# Minibinder design against the receptor kinase BRL3

Burying a flat, partly oily surface poses a chemical problem: a binder has to cover the hydrocarbon side chains without stranding the polar groups between them. The site on the brassinosteroid LRR receptor kinase BRL3, from rosids, was of this mixed kind, with leucines, polar side chains and exposed backbone lying mostly in loops.

Target sequence: MDLSDNNLCGEVPEGVTNLSRLGTLNLSINHLTGKIPDNIGSLQGLETLDLSRNHLSGVIPPGMASLTSLNHLNLSYNNLSGRIPTGNQLQTLDDPSIYENNPALCGPPTTAKCPGDDQRPKTRSGDNVEDENENGMALK

Starting minibinder, 70 residues: QLSEEERAKESQVILDMLIDFLLDYEEADTDEARRALIEAGRKGIPSRMLRQPNAKILLKQLDRYEEELR

The predicted pose of the binder on its target:
Amino acid sequence: MDLSDNNLCGEVPEGVTNLSRLGTLNLSINHLTGKIPDNIGSLQGLETLDLSRNHLSGVIPPGMASLTSLNHLNLSYNNLSGRIPTGNQLQTLDDPSIYENNPALCGPPTTAKCPGDDQRPKTRSGDNVEDENENGMALK
Amino acid sequence: QLSEEERAKESQVILDMLIDFLLDYEEADTDEARRALIEAGRKGIPSRMLRQPNAKILLKQLDRYEEELR
């Protein structure tokens, strides 16, 4: 299903998640709003998901991590928010450009910190002289 | 001229029609059954909707699926 670069508006229908044999869902470059369907992870055969350049909002559904056939993902240029899910397949799709231009998204692979994250400063001075000795004390 | 609200409703109808079409198309066993589903998809568009921009989106998708059967 490739409907990219159209004037589609309104929400992504939840019924799209019933297309169990769907390999490609491309709705990029439209005027779609609302949330990504919570049951998107039911599309077990999905290889390509491109929802980029819309006005989608809300969180990225955690079930997206269950899309084990996924090899292309683009959610860039939306209003998505919250922590980017972590999971087996999403770990391999670690290009930060996938999530680009969603100002409220946080967590890896982006550099944005999520609210309530323990802000562990990397207190290593800029020259990394933390190694007080060169022997077998703390390892590098 | 469609309002923004009417365009959103039209988009939803077109997407739902395409989803319903694909549900049947995925289950079809023959290219003859697939061609019949494509034609039914075309005929299922309300006459009122054919004047609206989003009807072209559905028709283009049906044309693409028909092209794949050649």

All structures and changes in binding were predicted, and none was measured. The binder met the target with helices 1 and 3. A script chose the substitutions, all of them in the binder, and each mutant was compared with the template, the best design up to that point. The template changed only where stated.

## The binder's helical face

The first mutant had serine in place of Glu4, which had no steady target contact, and glutamate in place of Gln12, which hydrogen-bonded to the backbone of the target's Glu11. The pair appeared highly detrimental to predicted binding. No reliable pose emerged. Glutamate lacks glutamine's hydrogen-bond donor and would bring negative charge near an acidic stretch of the target, making it the likelier cause.

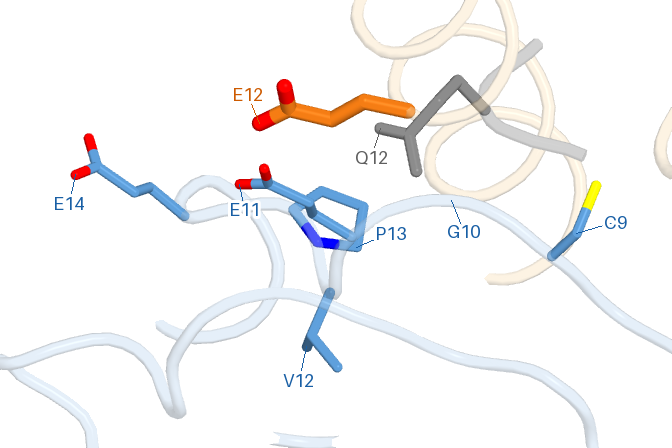
Glutamate in place of Gln12 near the target's Glu11 and Glu14, with the old side chain gray, the new one orange and target residues blue. Dashes in these pictures mark polar contacts in a single prediction; only those that persist from model to model count as bonds in the text.

The next combined tryptophan in place of Ala8, glycine in place of Ile19, tyrosine in place of Leu23 and asparagine in place of Ile57. In that order, the old residues touched the target's Cys9; Pro13, Gly15, Val16 and Leu19; Asn18 and Leu19; and Asn6 and Leu8. So altered, the binder was predicted to bind far less readily. It could not be placed with confidence, and crowding and lost hydrophobic contact were both plausible reasons.

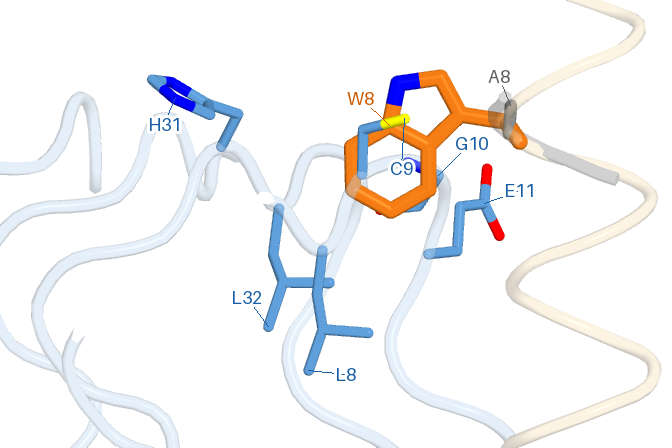
Tryptophan in place of Ala8, laid onto the earlier design's pose, near the target's Leu8, Cys9 and Gly10.

Phenylalanine in place of Ile19, which lay against the target's Pro13, Gly15, Val16 and Leu19, came with methionine in place of Glu26, which touched the target's Arg21 and formed a backbone hydrogen bond to it. When these were introduced, predicted binding improved, and the mutant became the template. Phe19 met the target's Pro13, Val16 and Leu27, while Met26 kept the Arg21 contacts and added the target's Leu22. Both probably extended the hydrophobic contact, though their shares could not be separated.

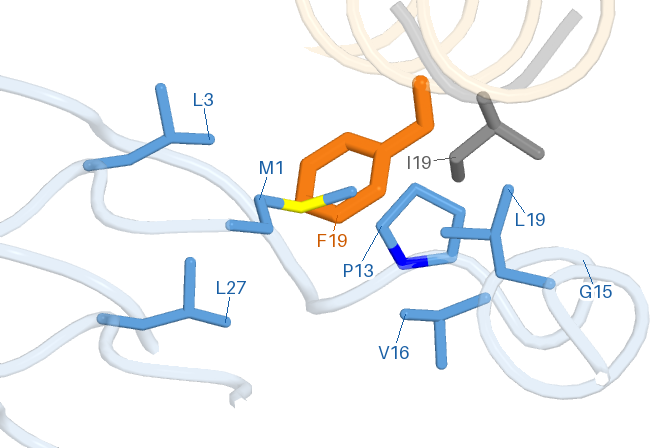
Phenylalanine in place of Ile19 among the target's Pro13, Val16, Leu19 and Leu27.

## Contacts along the loop from the target's Asn6 to Pro13

Valine was tried in place of Ile57, which rested on the target's Asn6 and Leu8. The outcome was a predicted gain in binding, and Val57 was carried forward. It touched the same residues. A side chain shorter by one carbon may have let helix 3 sit more comfortably, but the contacts alone did not explain the gain.

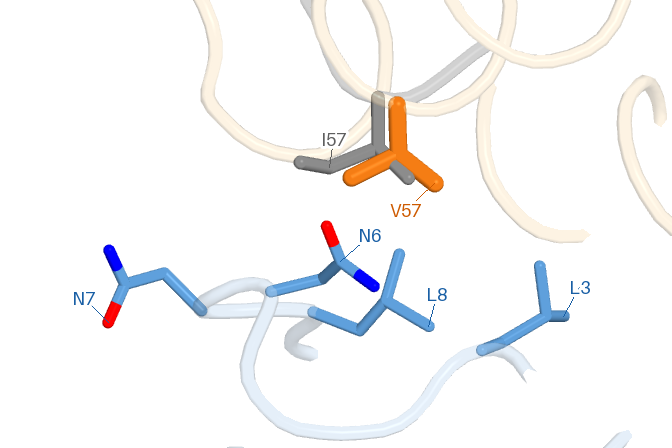
Valine in place of Ile57 beside the target's Asn6 and Leu8.

Proline then went in place of Val57, against the same Asn6 and Leu8. With it installed, the design was predicted to be a greatly inferior binder. Pro57 kept only Leu8, and the binder's Pro53 and Asn54 lost their contacts with the target's Asn7, Leu8 and Cys9. Proline has no backbone NH and probably distorted helix 3.

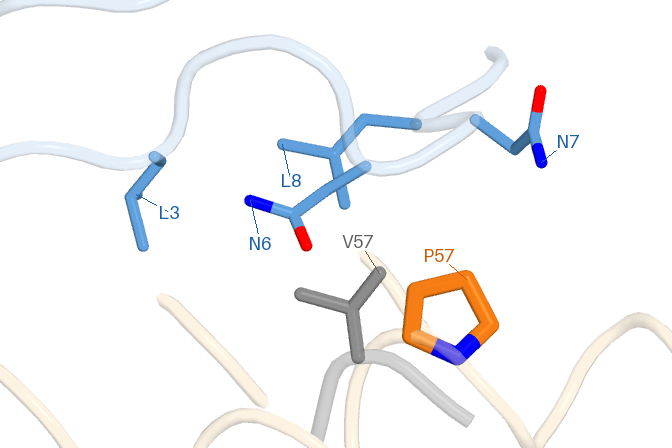
Proline in place of Val57 beside the target's Asn6, Asn7 and Leu8.

Arginine was put in place of Gln12, which touched the target's Gly10 and Glu11 and hydrogen-bonded to the latter's backbone. The substitution appeared detrimental to predicted binding. Arg12 held no steady contact, despite the nearby acid. With the earlier glutamate mutant, this suggested that glutamine's fit to the backbone mattered more than charge.

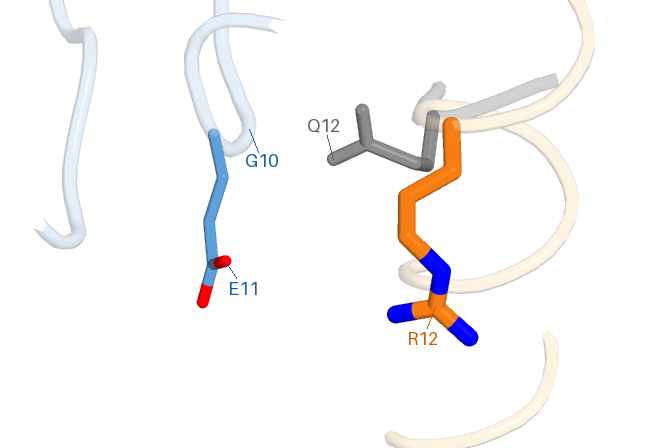
Arginine in place of Gln12 near the target's Gly10 and Glu11.

Serine in place of Leu22, which touched the target's Met1, was paired with leucine in place of Asn54, which lay on the target's Leu8 and hydrogen-bonded to the Cys9 backbone. The binder was now expected to bind much less readily. Ser22 met the target's Leu19 instead, and Leu54 only grazed the loop. Either the lost hydrophobic cover or the lost hydrogen bond could have been responsible.

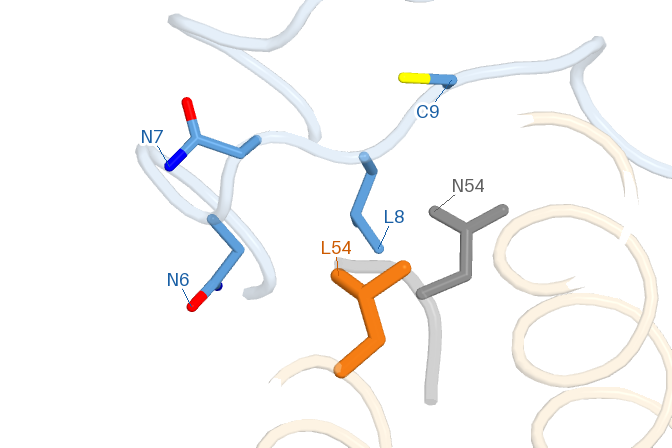
Leucine in place of Asn54 beside the target's Asn7, Leu8 and Cys9.

Another mutant had phenylalanine in place of Leu15, which nestled against the target's Leu8, Gly10 and Pro13, and aspartate in place of Arg64, which brushed the target's Asp2. When these entered the template, predicted binding weakened sharply. Phe15 met the target's Leu8, Glu11, Pro13 and Leu32 but left Gly10, and Asp64 made no steady contact. The ring may have been too bulky, or the new acid repelled by Asp2.

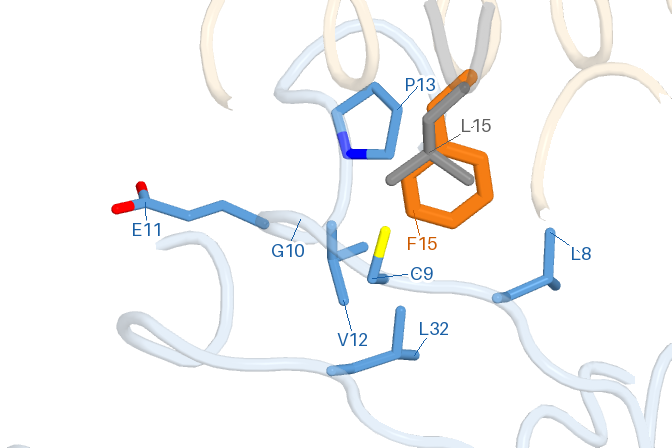
Phenylalanine in place of Leu15 among the target's Leu8, Glu11, Pro13 and Leu32.

From the same starting contacts, valine was tried in place of Leu15 and isoleucine in place of Arg64. The outcome was a predicted loss of binding. Val15 only skimmed the target's Cys9, Glu11 and Pro13, and Ile64 had no steady partner. Valine seemed too short to fill leucine's space, although this mutant and the previous one both also lacked Arg64.

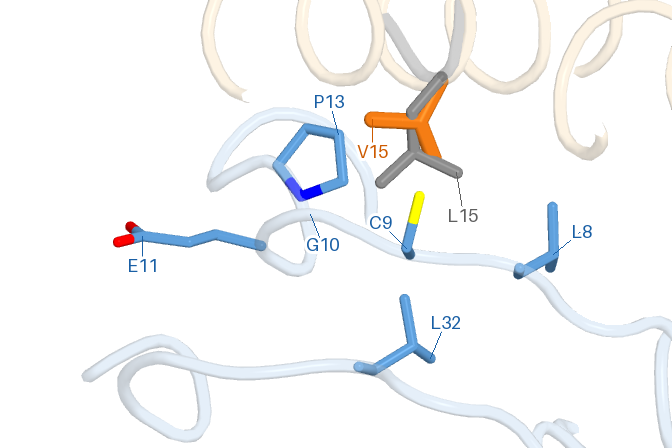
Valine in place of Leu15 near the target's Cys9, Glu11 and Pro13.

Tyrosine in place of Leu15, again at the target's Leu8, Gly10 and Pro13, came with proline in place of Asp16, glycine in place of Leu18 and arginine in place of Lys60. Those three had lightly touched the target's Pro13, Leu3 and Leu8, and Asn6, respectively. With all four installed, the design was modelled as a far inferior binder. It had no dependable pose. Proline and glycine so close together could have unsettled helix 1, whatever the tyrosine did.

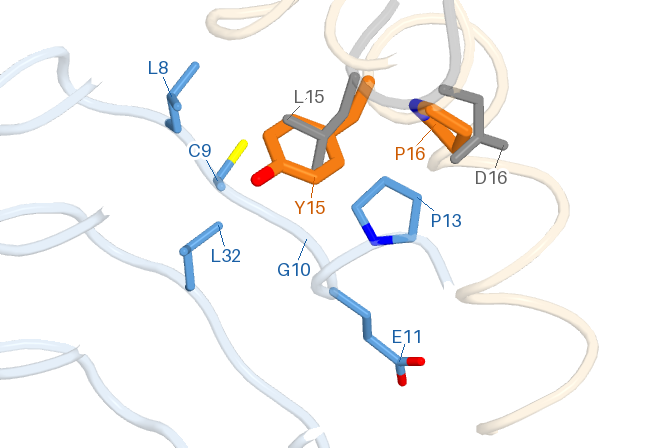
Tyrosine in place of Leu15 and proline in place of Asp16 near the target's Leu8, Gly10 and Pro13.

## The patch around the target's Val16 and the side of helix 1

Methionine in place of Phe19, which contacted the target's Leu3, Pro13, Val16 and Leu27, accompanied glutamate in place of Gln61, which rested on Leu3. Together they appeared strongly detrimental to predicted binding. The pose shifted. Glu61 still touched Leu3, but Met19 lay on the target's Pro13, Gly15, Val16 and Leu19, missing Leu27. Losing the ring may have changed how helix 1 sat, though the added charge could also have contributed.

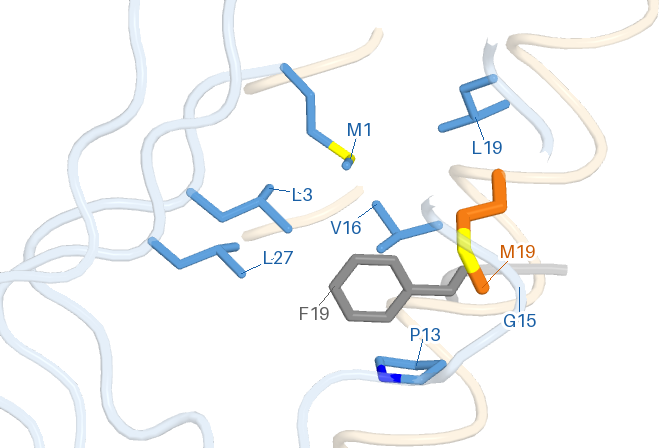
Methionine in place of Phe19 near the target's Pro13, Val16, Leu19 and Leu27.

Asparagine in place of Asp16, at the edge of the target's Pro13, was combined with isoleucine in place of Phe19, on the patch just described. The binder was then predicted to bind far less readily. Asn16 settled against Pro13, but Ile19 missed the target's Leu3 and Leu27, and the binder's Leu15 lost the target's Leu8 and Gly10. The resemblance to the methionine mutant pointed toward the missing ring.

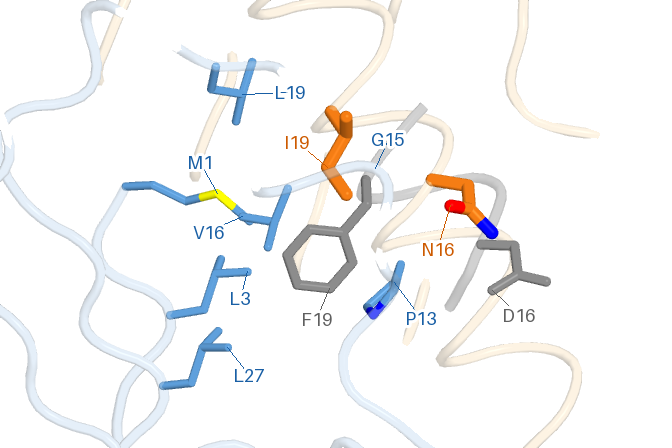
Isoleucine in place of Phe19 and asparagine in place of Asp16 near the target's Pro13, Val16 and Leu27.

Methionine went in place of Ile14, a helix 1 residue with no steady target contact. When it was introduced, predicted binding was essentially unchanged. Met14 also stayed clear of the target, which probably explained the indifference.

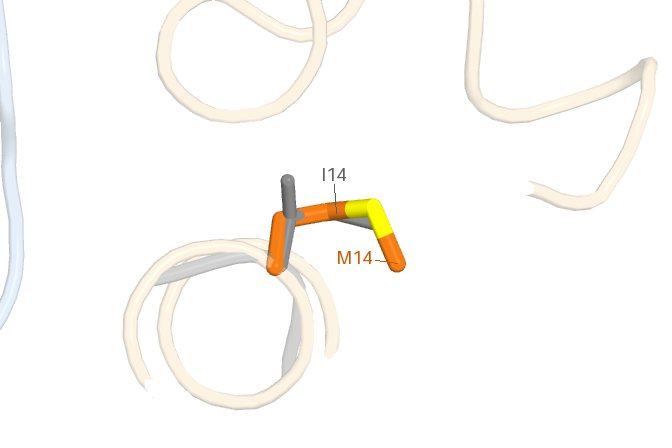
Methionine in place of Ile14, with no target residue close enough to be drawn.

Methionine in place of Leu18, which grazed the target's Leu3 and Leu8, came with tyrosine in place of Phe19, which touched Leu3, Pro13, Val16 and Leu27. The outcome was a large predicted loss of binding. Met18 pressed more fully on both leucines, but Tyr19 kept only Pro13 and Val16. A hydroxyl is costly to bury without a partner and may have kept the ring from Leu27, although it was not tested alone.

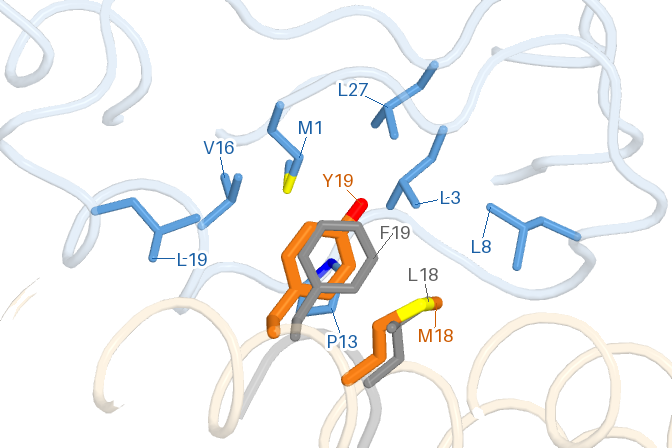
Tyrosine in place of Phe19 and methionine in place of Leu18 near the target's Leu3, Pro13, Val16 and Leu27.

## The rim and centre of the interface

One mutant carried asparagine in place of Ser11, asparagine in place of Asp16, valine in place of Pro53 and arginine in place of Lys60. The old residues had, respectively, brushed the target's Cys9, brushed Pro13, rested on Asn7 and brushed Asn6. With these installed, the design was predicted to be a superior binder, and it became the template. Asn11 made firmer contact with Cys9 and Arg60 hydrogen-bonded to Asn6, while Asn16 and Val53 touched what their predecessors had. The new contacts may have secured the rim, but no single substitution could be credited.

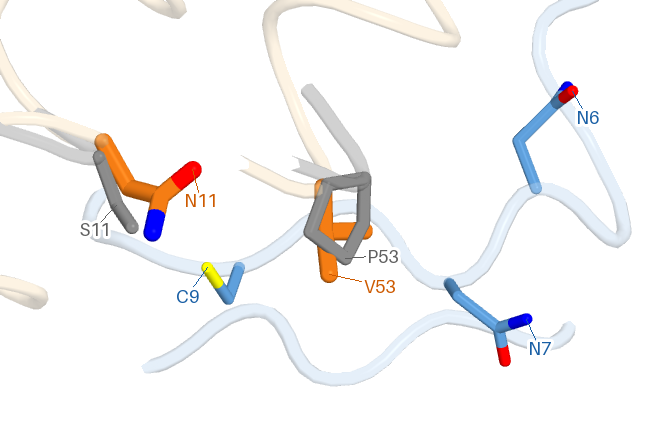
Valine in place of Pro53 and asparagine in place of Ser11 near the target's Asn6, Asn7 and Cys9.

Next came phenylalanine in place of Met26, serine in place of Asn54, asparagine in place of Val57 and tryptophan in place of Gln61. In that order, the old residues touched the target's Arg21 and Leu22; Leu8 and the Cys9 backbone; Asn6 and Leu8; and Leu3. The set appeared severely detrimental to predicted binding. Phe26 and Ser54 had no steady contacts. Asn57 and Trp61 both hydrogen-bonded to Asn6, and Trp61 also covered Leu3 and Leu8, but these additions apparently could not offset the losses.

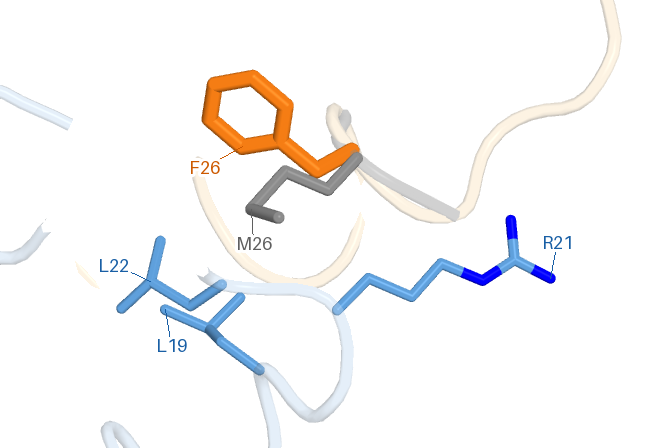
Phenylalanine in place of Met26 near the target's Leu19, Arg21 and Leu22.

Proline in place of Asn11, on the target's Cys9, was paired with isoleucine in place of Val57, on Asn6 and Leu8. The binder was now expected to bind much less readily. Both new residues kept those contacts, but the binder's Asn54 came off Leu8. Isoleucine had already ranked below valine here, and a proline within helix 1 probably added to the cost.

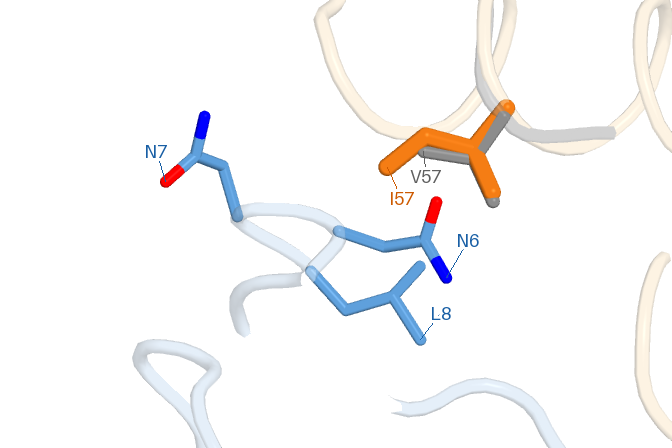
Isoleucine in place of Val57 beside the target's Asn6, Asn7 and Leu8.

Arginine in place of Lys9 and isoleucine in place of Val13 altered helix 1 positions without steady target contacts. When they were introduced, predicted binding stayed about the same. Neither new side chain engaged the target, as might be expected of conservative substitutions outside the interface.

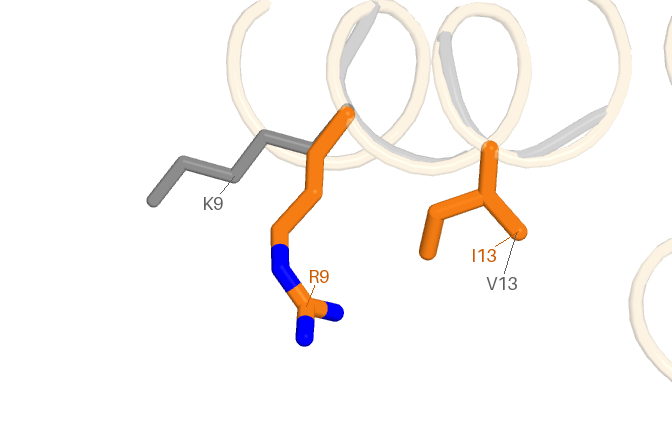
Arginine in place of Lys9 and isoleucine in place of Val13, with no target residue close enough to be drawn.

Serine in place of Asn11, which touched the target's Cys9, came with isoleucine in place of Phe19, which now touched Met1, Pro13, Val16 and Leu27. The outcome was a large predicted loss of binding. Ser11 hydrogen-bonded to the Cys9 backbone, but the binder's Asn54 lost its own bond there, and Ile19 again missed Leu27. Earlier templates had accommodated Ser11, so removal of the ring was the likelier cause.

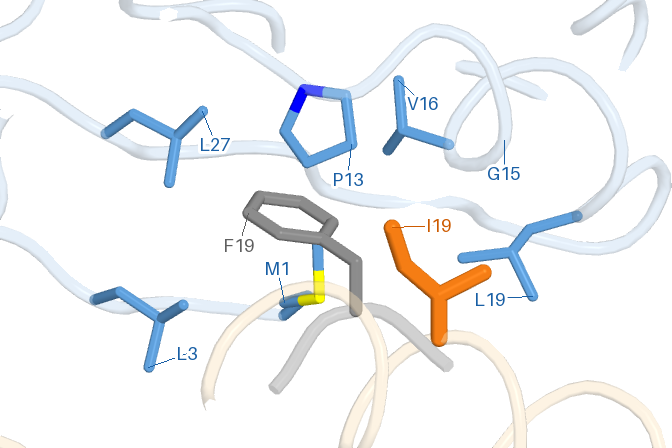
Isoleucine in place of Phe19 near the target's Met1, Pro13, Val16 and Leu27.

## What the target wanted from a binder

The best design was the template carrying Asn11, Asn16, Phe19, Met26, Val53, Val57 and Arg60. It was predicted to bind far better than the start, with a confidently modelled interface.

Final sequence: QLSEEERAKENQVILNMLFDFLLDYMEADTDEARRALIEAGRKGIPSRMLRQVNAKVLLRQLDRYEEELR

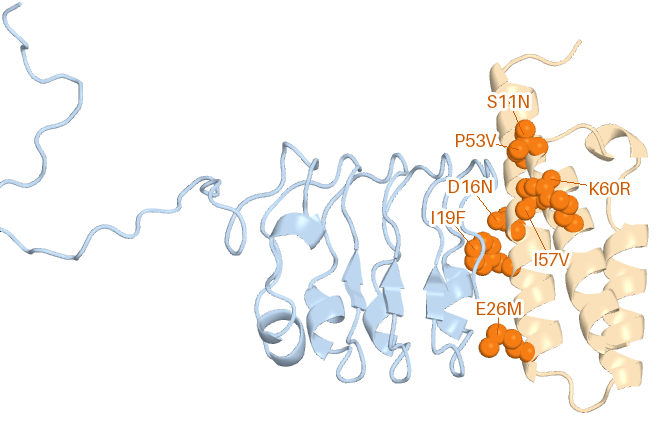
The final complex, with the target pale blue, the binder pale orange and side chains that differ from the start as orange spheres.

On helix 1, the predictions favored phenylalanine at position 19, reaching the target's Pro13, Val16 and Leu27, and leucine at 15, against Leu8, Gly10 and Pro13. Every mutant that replaced either fared worse, though always alongside other substitutions. The binder's Leu18, Leu22, Leu23 and Met26 completed the hydrophobic face. On helix 3, they favored a small branched side chain at 57, where valine outranked isoleucine and proline in direct comparisons.

Around that core, the favored design placed hydrogen bonds from its Gln12 to the target's Glu11 backbone, from Asn54 to the Cys9 backbone and from Arg60 to Asn6. Its Asn11, Val53 and Gln61 covered the target's Cys9, Asn7 and Leu3, while positions 9, 13 and 14 tolerated conservative changes. The predictions argued against charged side chains at 12, proline or glycine within the contacting stretches of helix, and trading the ring at 19 for an aliphatic or hydroxyl-bearing side chain.